Nanobody variants against a Ruminococcus cofactor biosynthesis protein

The target was a dinitrogenase iron-molybdenum cofactor biosynthesis protein from Ruminococcus, or possibly one domain of it. Its site comprised a strand and the neighbouring loops and helices.

Target sequence: MIYKIAFASSDGENINEHFGAAKKFYIAEIDTEKDDYDIGGHVDVKPSCNGGQHEVSGFAAALDALGDVSAVVAQRAGPGAKKYIEEQGIRVYQIPLSIEQALCLLMEEKQWEVDKWRSHTKN

Starting nanobody sequence: QVQLQESGGGLVQPGGSLRLSCAASGFSLRALAMSWVRQAPGEGREWVSYINGYTGATYYADSVKGRFTIARDNVKNTLYLLMDSLKSDDTAVYYCARSTNLLEDEFYLEDLDVWGQGTQVTVSS

The predicted pose of the binder on its target:
């Protein structure tokens, strides 16, 4: 199974962008059966935050550009963005580290297993 | 199976001490952050303490600072809350929970995605 993660990053090395301000997301794919990963490249997006306000259409456009990701990782994500993203079944992480460090943490955790078994707050 | 299981609660006199344990299974305490949260009768949940699993840095609510210590044993995959100088205001159900973030300056209950069942601490006056 492939677990896809989008990292909000301006430099491809560090998770240094807030979700709403990010212009680039780097996509990593974890093969959960082989326990390995690959970073294929980045996706350019228009920032979805406008003057501290969040726009639902902007969040939707950003997520559409990212494709079918399982998780989004940013330095921070505002409450509106977190709510919107998680309502789509996508996990939000706020990890102010390098992409490699975050991948190591999430893979050691086997986060795809945690996501599979975790109950939603509504259910 | 992903699970957190607290233990060590009980009845204690004011000024007394307790050690709570939280055994984690199905995930590692080192990967993300862990919190202790408490809920007194008739009240909302209150964040108590936080440990960043990556850096090992620890943080405390002002109400418990200097009295409570959060610690972990990564070999046993167990989180602890050492509570000293207990007061009647500390009476609550104590939960351990895992955070989906590694932030060290904002501690939100909404960021907790795996919760234990809770253990009762009663400080009788």

All structures and effects on binding came from computation, not from experiment. Numbering ran sequentially along each chain, without an antibody scheme. Each step mutated the template, the best binder so far, which was replaced only by a better variant.

1. The binder received threonine in place of both Leu32 in CDR1, which grazed target Tyr93, Ile95 and Gln111, and Asp111 in CDR3, which formed a salt bridge with target Lys82. What followed for predicted binding was severe impairment. No reliable complex was modelled, and the two mutations' effects could not be separated.

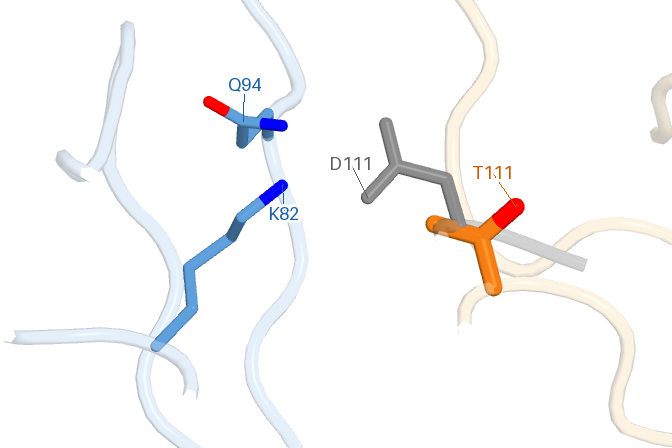
Threonine (orange) in place of binder Asp111 (gray), with target Lys82 and Gln94 (blue). Each close-up shows one of several predicted models, with close polar atoms joined by dashes; some don't hold up in repeat predictions, and the text doesn't count them.

2. Phenylalanine was put in place of Tyr54 in CDR2, which rested on target Leu97 and Leu105 and hydrogen-bonded to Gln101. This variant, set against the template, was a stronger predicted binder and replaced it. The ring kept both leucine contacts without the hydrogen bond, suggesting that hydrophobic packing mattered more. Binder Arg98 also traded target Glu109 and Gln111 for a salt bridge with Asp115.

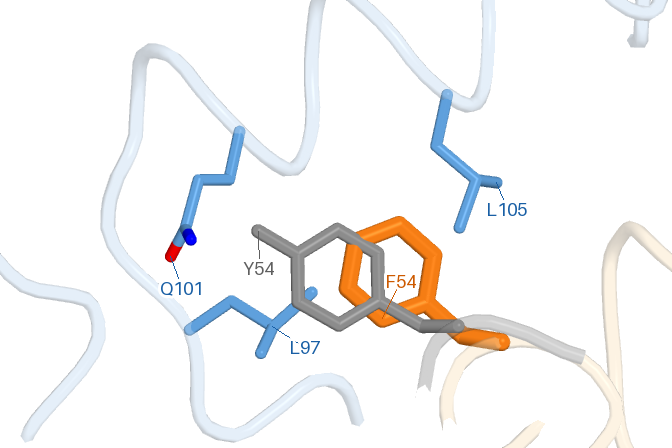
Phenylalanine in place of binder Tyr54, with target Leu97, Gln101 and Leu105.

3. Valine in place of Phe54, which lay against those two leucines, was predicted to weaken binding greatly. No dependable pose emerged. The short, branched side chain probably could not cover the patch as a ring did.

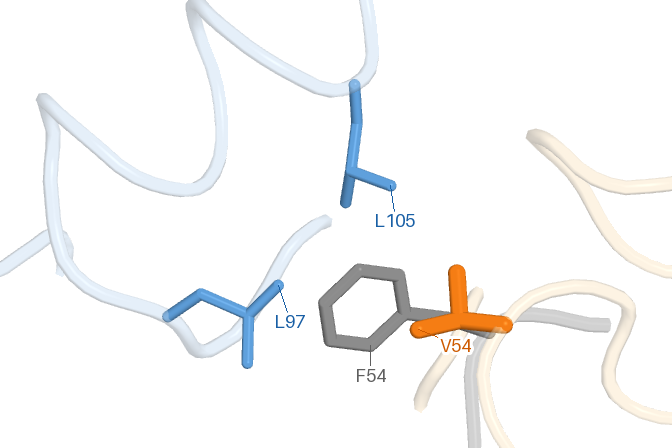
Valine in place of binder Phe54, with target Leu97 and Leu105.

4. The binder was given glutamine in place of Leu32, which now packed against target Tyr93. The computed result was a large loss of binding. The complex became uncertain, perhaps because a polar amide suited this hydrophobic contact poorly.

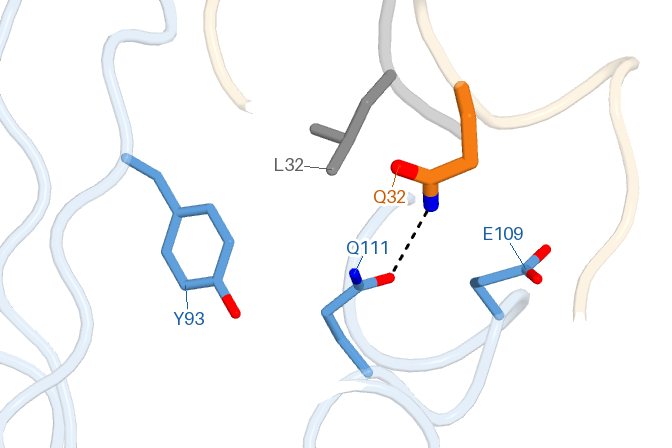
Glutamine in place of binder Leu32, with target Tyr93, Glu109 and Gln111.

5. Glutamine went in place of Tyr108 in CDR3, which only brushed target Arg76. Compared with the template, this was a far weaker predicted binder. Glutamine grazed target Pro79, and binder Arg98 exchanged its Asp115 salt bridge for a hydrogen bond to target Gln111. The direct contacts explained little; the ring may have supported the loop's shape.

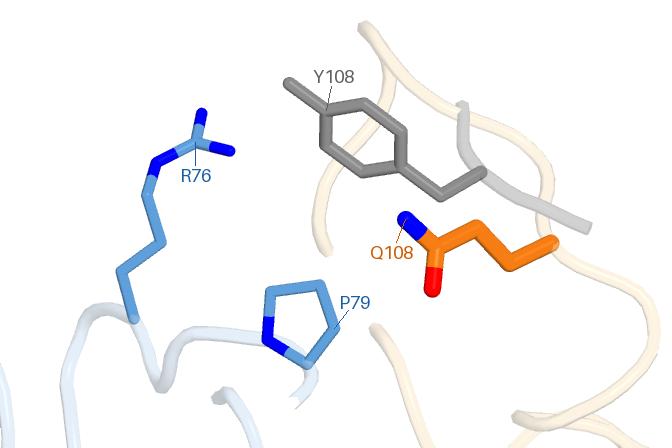
Glutamine in place of binder Tyr108, with target Arg76 and Pro79.

6. This step combined serine in place of Arg30 in CDR1, which paired with target Glu108 and Glu109, and tyrosine in place of Phe54 on the target's leucine patch. Together they were predicted to weaken binding. Serine made no lasting contact, while tyrosine regained target Gln101. Lost charge pairing may have contributed, but reversing step 2 could also have explained the decline.

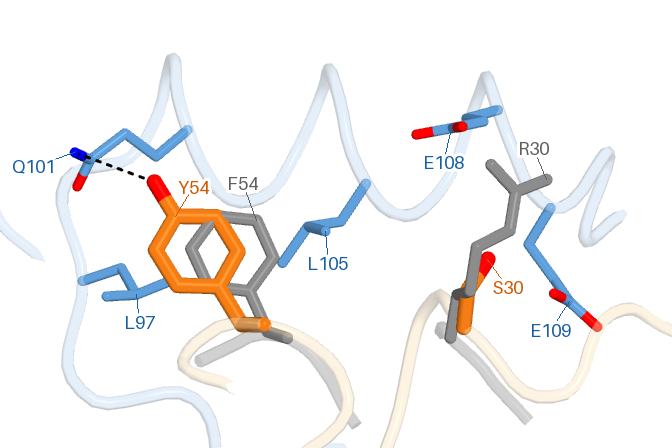
Tyrosine in place of binder Phe54 and serine in place of Arg30, with target Leu97, Gln101, Leu105, Glu108 and Glu109.

7. The binder took alanine in place of Leu102 in CDR3, which leaned on target Ile95 and shared a backbone hydrogen bond with Gln94. A steep fall in predicted binding followed. No convincing pose remained. Alanine could in principle make the same backbone bond, so leucine's nonpolar bulk was the likely requirement.

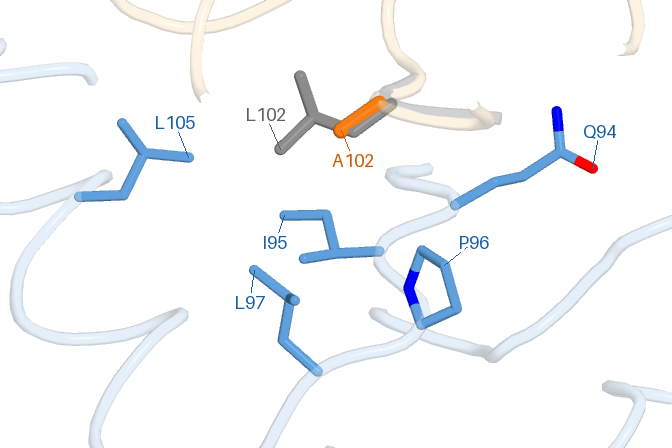
Alanine in place of binder Leu102, with target Gln94, Ile95, Pro96, Leu97 and Leu105.

8. Arginine stood in place of Glu110 in CDR3, which had marginal contact with target Lys82. Against the template, the variant was expected to bind much more weakly. It could not be placed reliably, possibly because the new positive charge repelled the lysine.

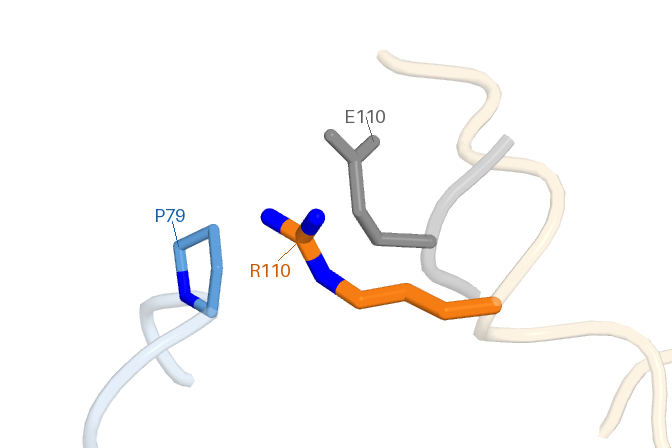
Arginine in place of binder Glu110, with target Pro79.

9. Tryptophan in place of Asp105, the CDR3 salt-bridge partner of target Arg76, was predicted to weaken binding sharply. The binding mode was left unresolved. Losing the charge pair, adding a bulky ring, or both could have been responsible.

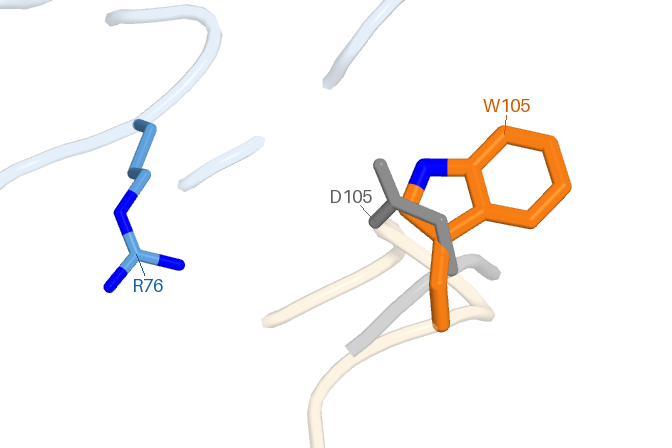
Tryptophan in place of binder Asp105, with target Arg76.

10. The binder carried threonine in place of Ser28 in CDR1, which scarcely met target Glu109. What followed for modelled binding was major impairment. Threonine hydrogen-bonded to Glu109 through both backbone and side chain, so its own contacts did not explain this. Elsewhere, binder Arg98 again exchanged target Asp115 for Gln111.

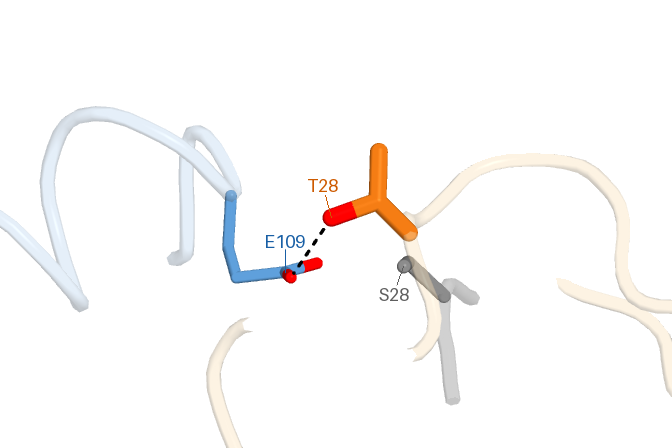
Threonine in place of binder Ser28, with target Glu109.

11. Asparagine was put in place of Asp111, which paired with target Lys82 and hydrogen-bonded to Gln94. Set against the template, this was a far weaker predicted binder. No trustworthy complex emerged. Since asparagine preserved the size, the missing negative charge was the likely cause, consistent with step 1.

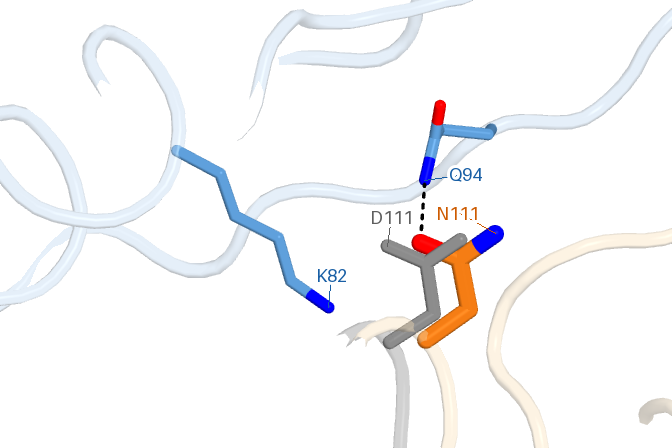
Asparagine in place of binder Asp111, with target Lys82 and Gln94.

12. Tyrosine went in place of Phe54 on the leucine patch, and asparagine in place of Leu103 in CDR3, which lay against target Arg76, Gln94 and Pro96. The pair was predicted to strengthen binding and was carried forward. Tyrosine recovered its bond to target Gln101; asparagine kept Arg76 and Pro96 and hydrogen-bonded to the backbone of target Gln75. Only Asn103 now differed from the start, so it accounted for the gain over that design, plausibly by satisfying a polar backbone group.

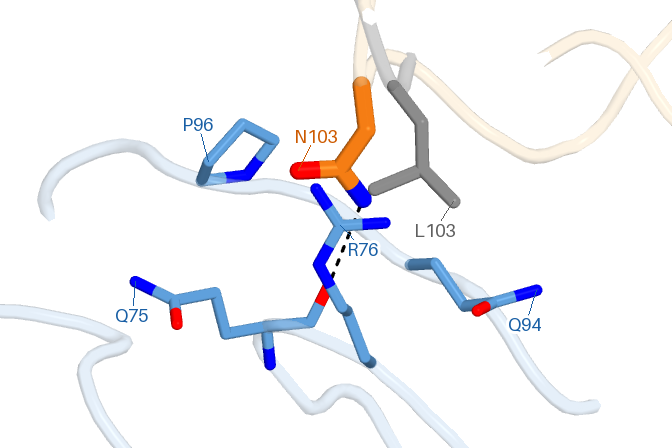
Asparagine in place of binder Leu103, with target Gln75, Arg76, Gln94 and Pro96.

13. The binder received glutamine in place of Asp113 in CDR3, then in a salt bridge with target Arg91. Predicted binding was enhanced, and this became the template. Glutamine only skimmed target Asp115, while binder Phe27 gained contact with target Val114. Binder Arg30 and Tyr54 lost their respective bonds to target Glu108 and Gln101. Removing a negative charge near Asp115 may have outweighed the lost interactions.

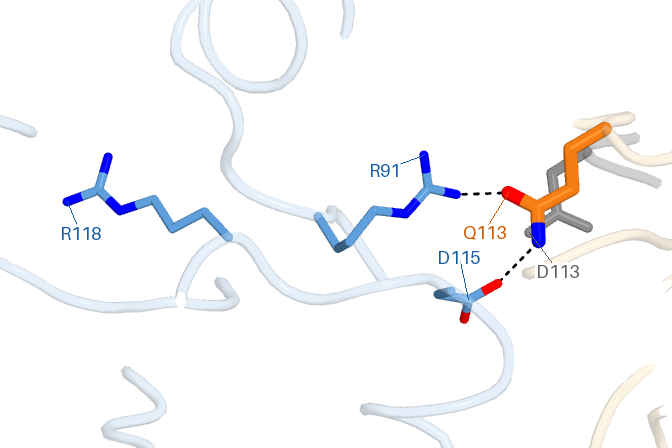
Glutamine in place of binder Asp113, with target Arg91, Asp115 and Arg118.

14. Tyrosine stood in place of Asn103, which bonded to the target's Gln75 backbone and touched Arg76 and Pro96. Relative to the template, it gave a much weaker computed binder. The ring lay on target Arg76 and Gln94, the Gln75 bond disappeared and the pose shifted, suggesting too little room for it.

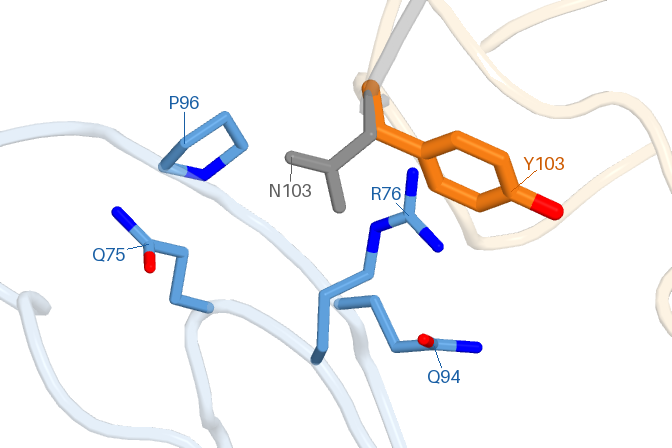
Tyrosine in place of binder Asn103, with target Gln75, Arg76, Gln94 and Pro96.

15. This step put serine in place of Leu102, which held target Gln94 and Ile95, and glutamine in place of Asn103, which engaged target Gln75, Arg76 and Pro96. The mutations were predicted to weaken binding greatly. No credible pose was found. Losing leucine may have sufficed, as in step 7, leaving glutamine's effect unknown.

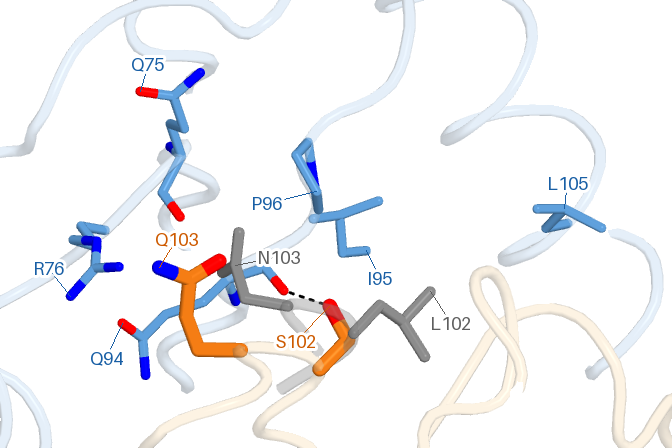
Glutamine in place of binder Asn103 and serine in place of Leu102, with target Gln75, Arg76, Gln94, Ile95, Pro96 and Leu105.

16. The binder took tryptophan in place of Tyr54 on the leucine patch, and tyrosine in place of Thr100 in CDR3, which touched target Tyr93 and hydrogen-bonded to the Val92 and Gln94 backbones. A large drop in predicted binding followed. Tryptophan retained both leucines. Tyr100 kept the Gln94 bond but left Val92 and Tyr93 for target Arg91 and Asp115. Either larger side chain could have spoiled the fit.

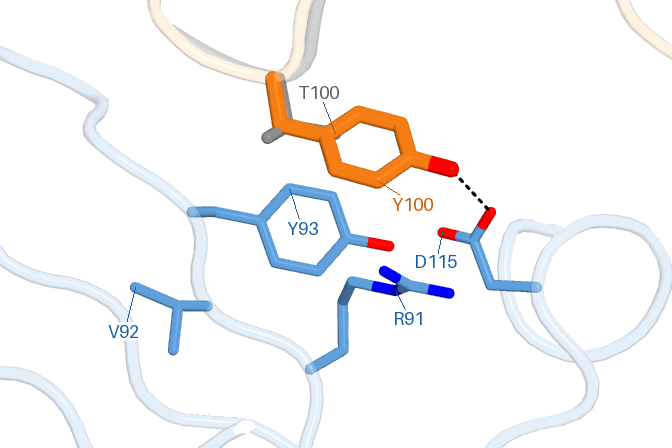
Tyrosine in place of binder Thr100, with target Arg91, Val92, Tyr93 and Asp115.

The best design came from step 13, with asparagine in place of Leu103 and glutamine in place of Asp113. It was predicted to bind far better than the start, through a confidently modelled interface.

Final sequence: QVQLQESGGGLVQPGGSLRLSCAASGFSLRALAMSWVRQAPGEGREWVSYINGYTGATYYADSVKGRFTIARDNVKNTLYLLMDSLKSDDTAVYYCARSTNLNEDEFYLEDLQVWGQGTQVTVSS

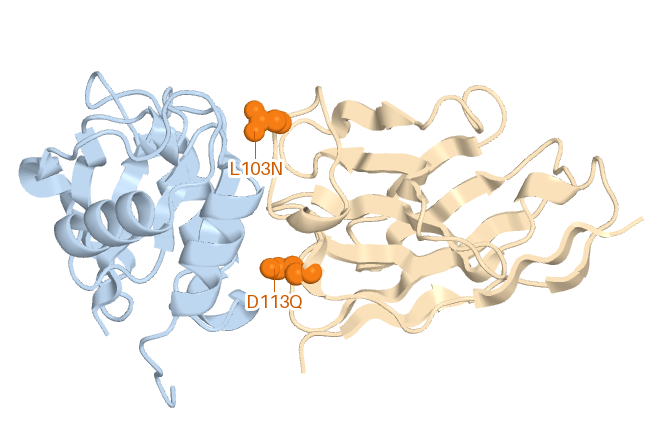
The final complex, with the target pale blue, the binder pale orange and side chains differing from the start as orange spheres.

Overall, the predictions favored a CDR3 lying along the target's strand, with Thr100 and a bulky, nonpolar Leu102 bonded to the backbone of target Gln94. On the binder, they preferred a small amide at 103, neutral glutamine at 113, leucine at 32, and phenylalanine or tyrosine at 54, phenylalanine leading when compared directly. They also favored keeping binder Asp105, Glu110 and Asp111 acidic near target Arg76 and Lys82, and retaining Ser28 and Tyr108 despite their modest contacts. They disfavored small side chains at binder positions 54 and 102, large rings at 103 and 105, and a positive charge at 110.